# Designing a minibinder for a helix-turn-helix regulator

The target is a helix-turn-helix transcriptional regulator from Paenibacillaceae.

Target sequence: MIGRARYAPETVKDWTLKLLLDLKLKLHSLHSIRPSYSAESLHKELVDIYSLSELGAWLKGHLERIAALTEAGSGASRRTEVAEACRYVSLRLHTRISLDEAAGHLHLNPSYFSRLFKKETGMTFIEYITRMKMERAKELLDGTRHSVGEIGEMLGYDNQSYFIKTFKGYTGATPMEYRR

Starting binder: GMSFDEYYDIVYDMLLFILLNREGGSDHFERFFELAEAVLAALAAEEEAEEASESDDEGARARRRRRSRAMSDEELERAIREFREEARREAASA

Computed backbone of the complex, before any changes:
């Protein structure tokens, strides 16, 4: 019948193009999706789109193509993101490491990052940080003469008693006992 | 009524969420495309209203003919809000 012939104003077409380009750019940065076309090629496709129905179908087709690419690459992308998170931790053991900051480094929503890390590694991100710091503490206890307090500070612990408790929970012995 | 920029922010966030969370097997695309047609129609209506309020020249009058919308602005805003709430709920449970 009749209503589907409604005209697509140029401002609405420009709005839609901008939306699509911004999404492609964002997903490229998050998932290493490599779009094979430019803004100029997309703009050329829009020249022959006259109705809102055609514009909607054009957008849907591009979004479906993007979704297929994210699904195809998501396993490899997830391993890359987890590897980068682990690298982030290893370079910053001397600091207080937060989930929010690490997720920000990876350009990920914190809730998504938390689930991703647990799924791929089998442990929470906080458990991983603790494990990495406790292994470094063992190295420092074995290889240096630093006091227990100094080692705690070197690993970003503000509270020596908390560091000692955490080390004992991880290794079965206090740092002093371990060093003997 | 929402402006072009307000619709942009909402639609961008919704699409990004849908594209990033497809692992849950959720098929939000069909629901989104129903909303997307309504959003495009709302944007076109807003453009037409701006042209009408600026001038009554012959160009503006020609652009105003043959307009229709399936959903009011309030219905559209409610549908978008409802969709976002459901998407957040699914993300929290995953």

All structures and outcomes here are a model's predictions, unverified by experiment.

## Trial 1

Q: Binder Leu20 touches target Leu27, Leu30 and His31, while binder Glu47 meets target Pro9 and hydrogen-bonds to Thr11. Do L20M and E47P make the association less stable?

A: Yes, far less stable in prediction, with no reliable binding arrangement. Proline may disrupt the binder's second helix, though the mutations' effects cannot be separated.

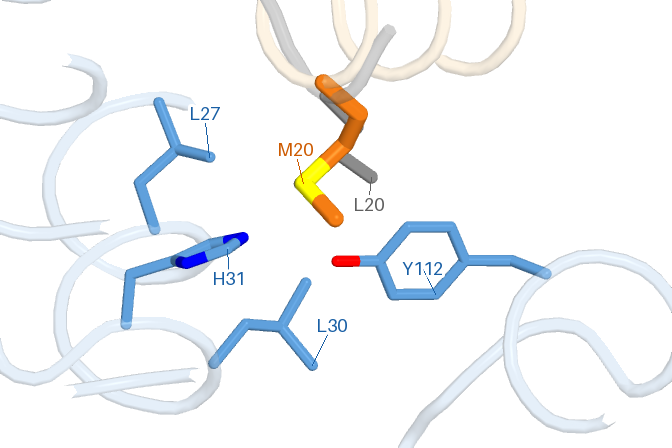
L20M, overlaid on the earlier pose, near target Leu27, Leu30, His31 and Tyr112 (old side chain gray, new orange, target blue). Only one of the repeated predictions is pictured each time, with dashes for its possible hydrogen bonds; the text counts only contacts that most of the models share.

## Trial 2

Q: Binder Leu15 contacts target Leu19, Leu23 and Leu63; binder Phe29 contacts target Ala67. Do L15M and F29M improve, impair or maintain binding?

A: They likely maintain predicted binding and are not kept. Met15 also reaches target Leu59, but Met29 only grazes Ala67 and some neighboring contacts lapse. Flexible, nonpolar methionine seems an adequate substitute.

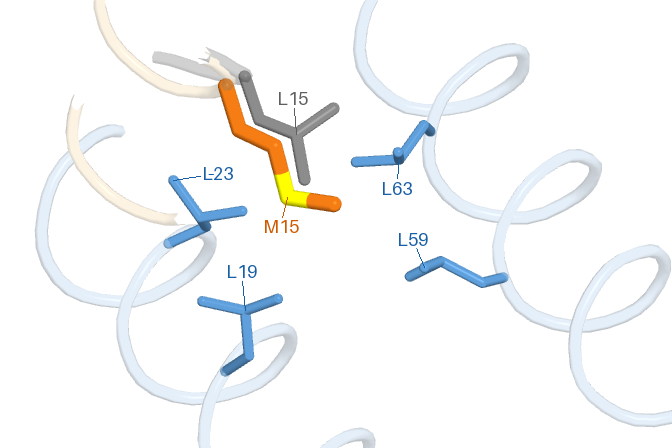
L15M with target Leu19, Leu23, Leu59 and Leu63.

## Trial 3

Q: Binder Tyr8 lies against target Trp15, Lys18 and Leu19, hydrogen-bonding to Asp22 and the Lys18 backbone. Is Y8E worse at binding than the best design so far?

A: Yes, it is predicted to be much worse, and the model cannot place it reliably. Glutamate probably fails to replace the ring's packing and may repel target Asp22.

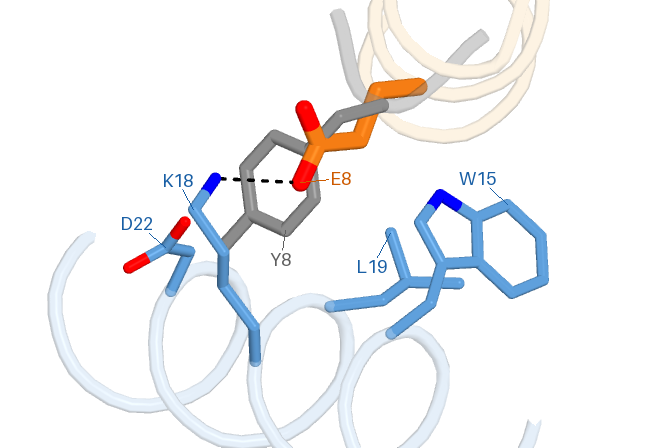
Y8E with target Trp15, Lys18, Leu19 and Asp22.

## Trial 4

Q: Binder Tyr12 touches target Leu19, Asp22 and Leu23; binder Leu40, target Trp15 and Leu55; binder Glu47, target Pro9 and Thr11. Is the binder improved by Y12A, L40K and E47V?

A: It appears not; predicted binding worsens greatly, leaving the placement uncertain. Alanine removes bulk and lysine puts charge on a hydrophobic patch, either of which could be responsible.

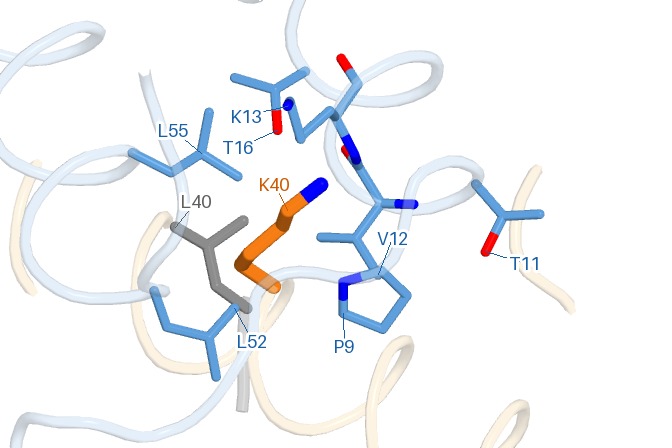
L40K, overlaid on the earlier pose, near target Pro9, Val12, Leu52 and Leu55.

## Trial 5

Q: Binder Leu19 contacts target Leu27, Ile66 and Ala67. Binder Arg22, in a loop, touches target Ala67 and forms a salt bridge with Glu71. Do L19M and R22K destabilize the association?

A: Yes, the predicted association is far less stable, and no dependable complex emerges. Both mutations are conservative, so exact shape may matter here.

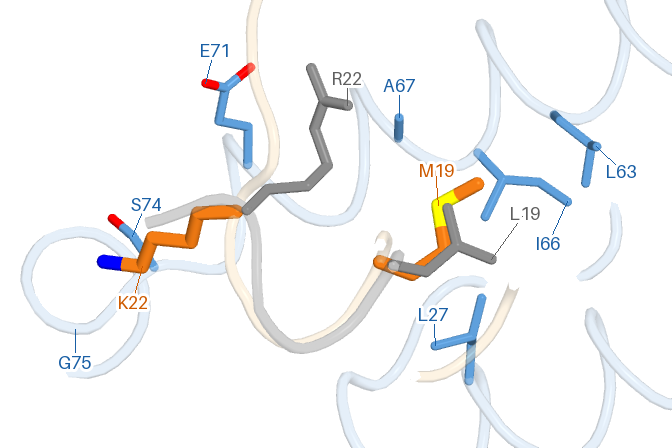
L19M and R22K with target Leu27, Ile66, Ala67 and Glu71.

## Trial 6

Q: Binder Asp73, in the fourth helix, has no lasting target contact. Does D73G improve, impair or maintain binding?

A: It likely maintains predicted binding and is not kept. Glycine makes no lasting contact either, which probably explains the tolerance.

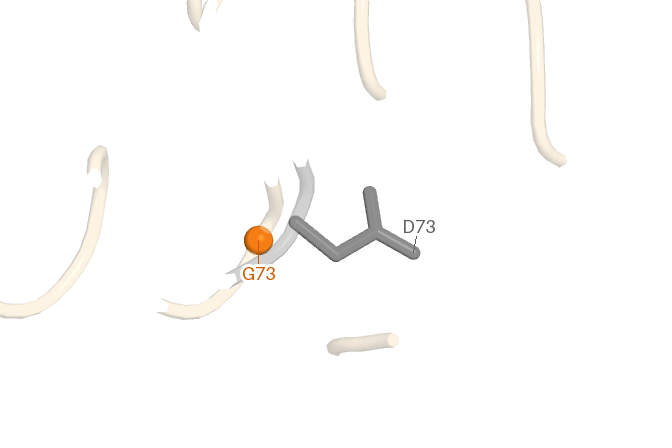
D73G, with no target residue close enough to draw.

## Trial 7

Q: Binder Phe4 touches target Thr11, Val12 and Trp15, with a backbone hydrogen bond to Trp15. Binder Ser68 has a backbone hydrogen bond to target Arg6, and binder Arg67 has no regular partner. Is the F4A, R67K, S68R variant worse than the best design so far?

A: No, it is predicted to be about equivalent and is set aside. Ala4 keeps the backbone bond, but the ring's packing and the Arg6 bond disappear, as does binder Glu23's salt bridge to target Lys119. These contacts seem dispensable.

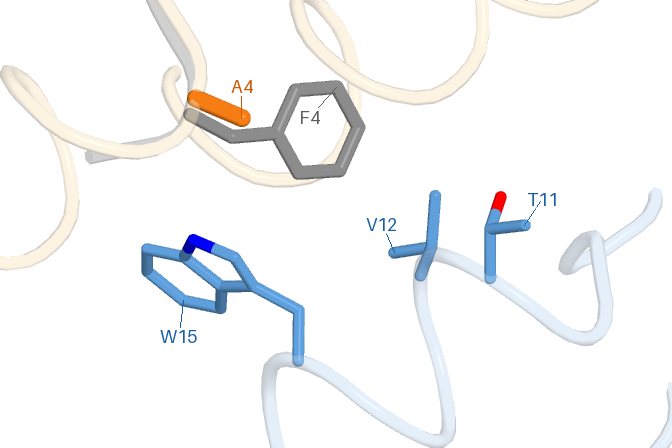
F4A with target Thr11, Val12 and Trp15.

## Trial 8

Q: Binder Tyr8 contacts target Trp15, Lys18, Leu19 and Asp22; binder Leu15 contacts target Leu19, Leu23 and Leu63. Is the binder improved by Y8R and L15A?

A: It appears not; predicted binding falls sharply, without a trustworthy pose. Losing both an aromatic ring and a leucine probably strips too much packing from the first helix.

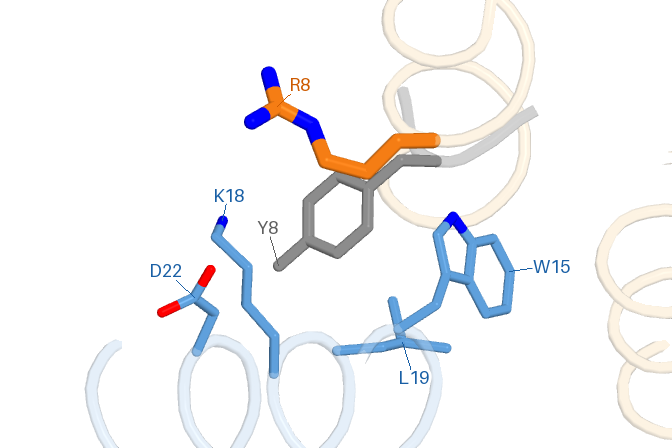
Y8R, overlaid on the earlier pose, near target Trp15, Lys18, Leu19 and Asp22.

## Trial 9

Q: Binder Leu15 touches target Leu19, Leu23 and Leu63; binder Leu19 touches target Leu27, Ile66 and Ala67. Do L15V and L19I make the association less stable?

A: Yes, the model predicts a less stable association. Val15 loses target Leu19, while Ile19 trades target Leu27 and Ala67 for Thr70. Branching near the backbone at both positions may loosen the fit.

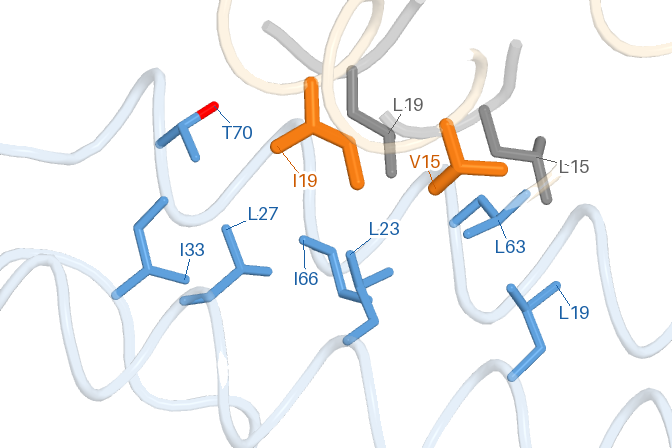
L19I and L15V with target Leu19, Leu23, Leu27, Leu63, Ile66 and Thr70.

## Trial 10

Q: Binder Glu47 rests against target Pro9 and Thr11, hydrogen-bonding to the latter. Does E47V alone improve, impair or maintain binding?

A: It likely improves predicted binding, giving a new best design so far. Valine touches only Pro9, whose nonpolar ring may suit an uncharged neighbor enough to outweigh the lost hydrogen bond. Trial 4's setback therefore probably comes from Y12A, L40K or both.

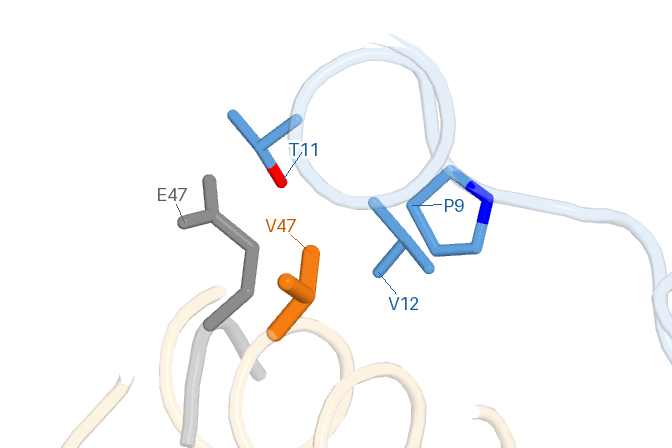
E47V with target Pro9, Thr11 and Val12.

## Trial 11

Q: Binder Tyr12 touches target Leu19, Asp22 and Leu23; binder Phe33, target Lys60, Leu63 and Glu64; binder Asp73, nothing consistently. Is the Y12L, F33M, D73G variant worse than the best design so far?

A: Yes, it is predicted to be worse. The binder shifts, Leu12 adds target Lys26, Met33 loses target Glu64, and binder Leu19 exchanges target Leu27 for Leu23. These changes do not clearly explain the decline.

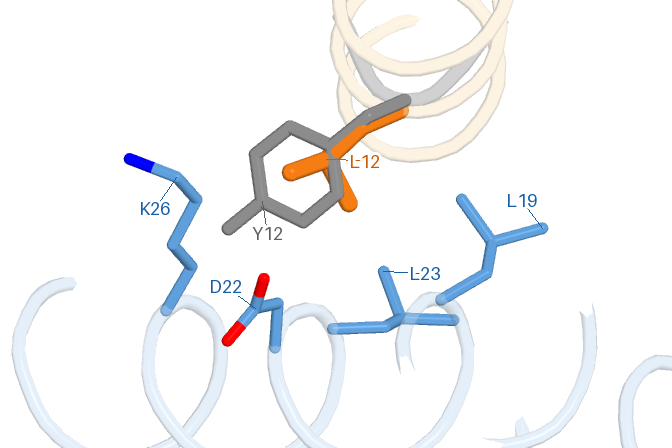
Y12L, with the old binder overlaid on the new pose, near target Leu19, Asp22, Leu23 and Lys26.

## Trial 12

Q: Neither binder Glu46 (second helix) nor Ala87 (fourth helix) regularly touches the target. Is the binder improved by E46M and A87L?

A: It appears so; predicted binding improves, and both mutations join E47V in the best design so far. Neither new residue makes a lasting target contact, though binder Leu19 moves from target Leu27 to Leu23. The contacts leave the gain unexplained.

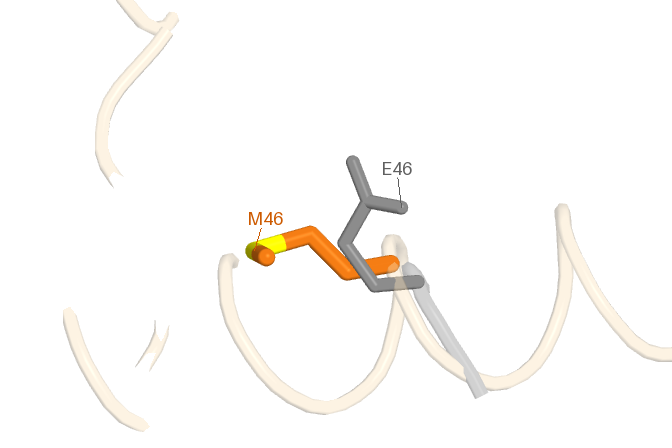
E46M, with no target residue close enough to draw.

## Trial 13

Q: Binder Tyr8 contacts target Trp15, Lys18, Leu19 and Asp22. In the binder's loop, Arg22 now bonds to target Ala67, Thr70 and Glu71, and Glu23 touches target Lys119. Do Y8R, R22P and E23P destabilize the association?

A: Yes, predicted stability drops greatly, and the binder has no convincing position. The prolines may distort the loop, although losing Tyr8 could be enough.

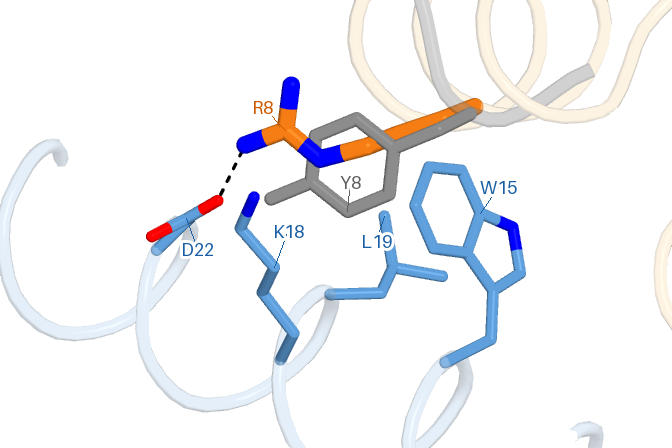
Y8R with target Trp15, Lys18, Leu19 and Asp22.

## Trial 14

Q: Binder Phe4 touches target Thr11, Val12 and Trp15; binder Tyr8 spans target Trp15, Lys18, Leu19 and Asp22. Do F4R and Y8R improve, impair or maintain binding?

A: They likely impair predicted binding severely. Arg4 keeps only the backbone bond to Trp15. Arg8 touches Trp15 but loses tyrosine's hydrogen bonds and brings positive charge near Lys18. Binder Arg22's salt bridge to target Glu71 also goes. Given trials 3 and 7, position 8 is the likelier cause.

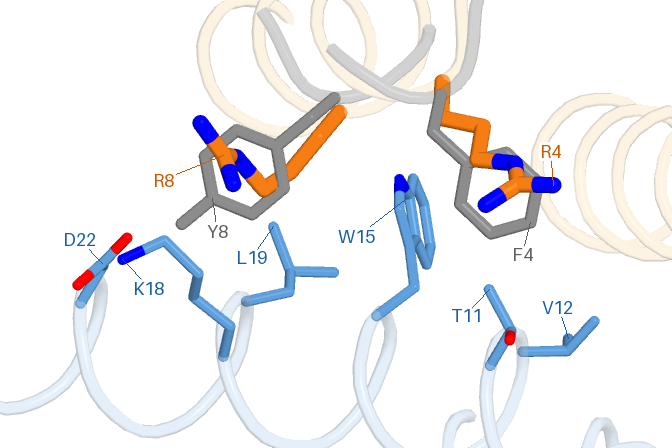
Y8R and F4R with target Thr11, Val12, Trp15, Lys18, Leu19 and Asp22.

## Trial 15

Q: Binder Tyr12 touches target Leu19, Asp22 and Leu23; binder Leu15, target Leu23 and Leu63; binder Phe33, target Lys60 and Leu63. Is the Y12L, L15V, F33M variant worse than the best design so far?

A: No, it is predicted to be better, and all three mutations are kept. Leu12 trades Asp22 for target Lys26, Val15 retains its partners, and Met33 keeps only Lys60. Binder Tyr8 gains a hydrogen bond to the target Leu19 backbone, binder Leu20 reaches target His31, and binder Phe29 meets target Lys60. Smaller side chains may settle better together. Each mutation also appears in a poorer variant (trial 9 or 11), so context seems to matter.

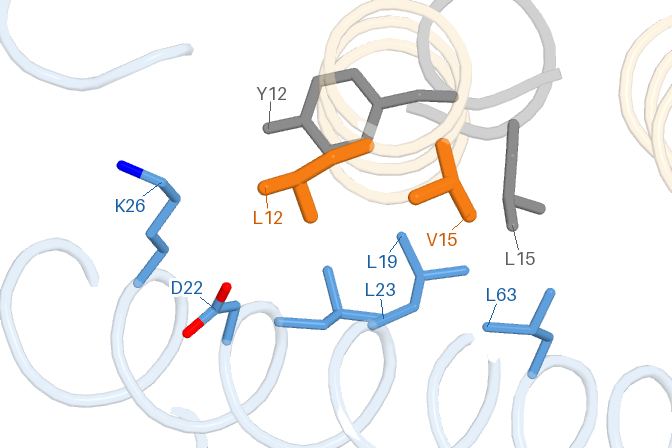
Y12L and L15V with target Leu19, Asp22, Leu23, Lys26 and Leu63.

## What the target favors

The best design overall carries Y12L, L15V, F33M, E46M, E47V and A87L. It is predicted to bind far better than the starting binder, with a confidently modelled interface.

Final binder: GMSFDEYYDIVLDMVLFILLNREGGSDHFERFMELAEAVLAALAAMVEAEEASESDDEGARARRRRRSRAMSDEELERAIREFREELRREAASA

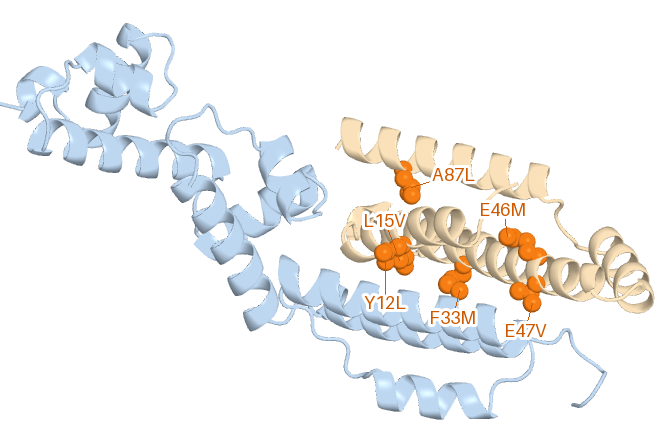
The final complex, target pale blue and binder pale orange, with side chains that differ from the start as orange spheres.

The predictions favor tyrosine at binder position 8, where its ring covers target Trp15, Lys18 and Leu19 and it hydrogen-bonds to Asp22. They favor nonpolar side chains at binder positions 12, 15, 16, 19 and 20, along target Leu19, Leu23, Leu27, Leu63 and Ile66. Leucine at 12 and valine at 15 do well together with Met33. Binder Leu19 and Arg22, the latter beside target Glu71, seem best retained, though neither is mutated alone.

On the binder's second helix, the predictions favor nonpolar residues at 40 and 43 against target Trp15, and valine over glutamate at 47 against target Pro9. Binder Phe4's ring appears optional.

The clearest thing to avoid is a charged residue at binder position 8. Alanine at 12 or 15, lysine at 40 and proline at 22, 23 or 47 are also suspect, although each is tried only alongside other mutations.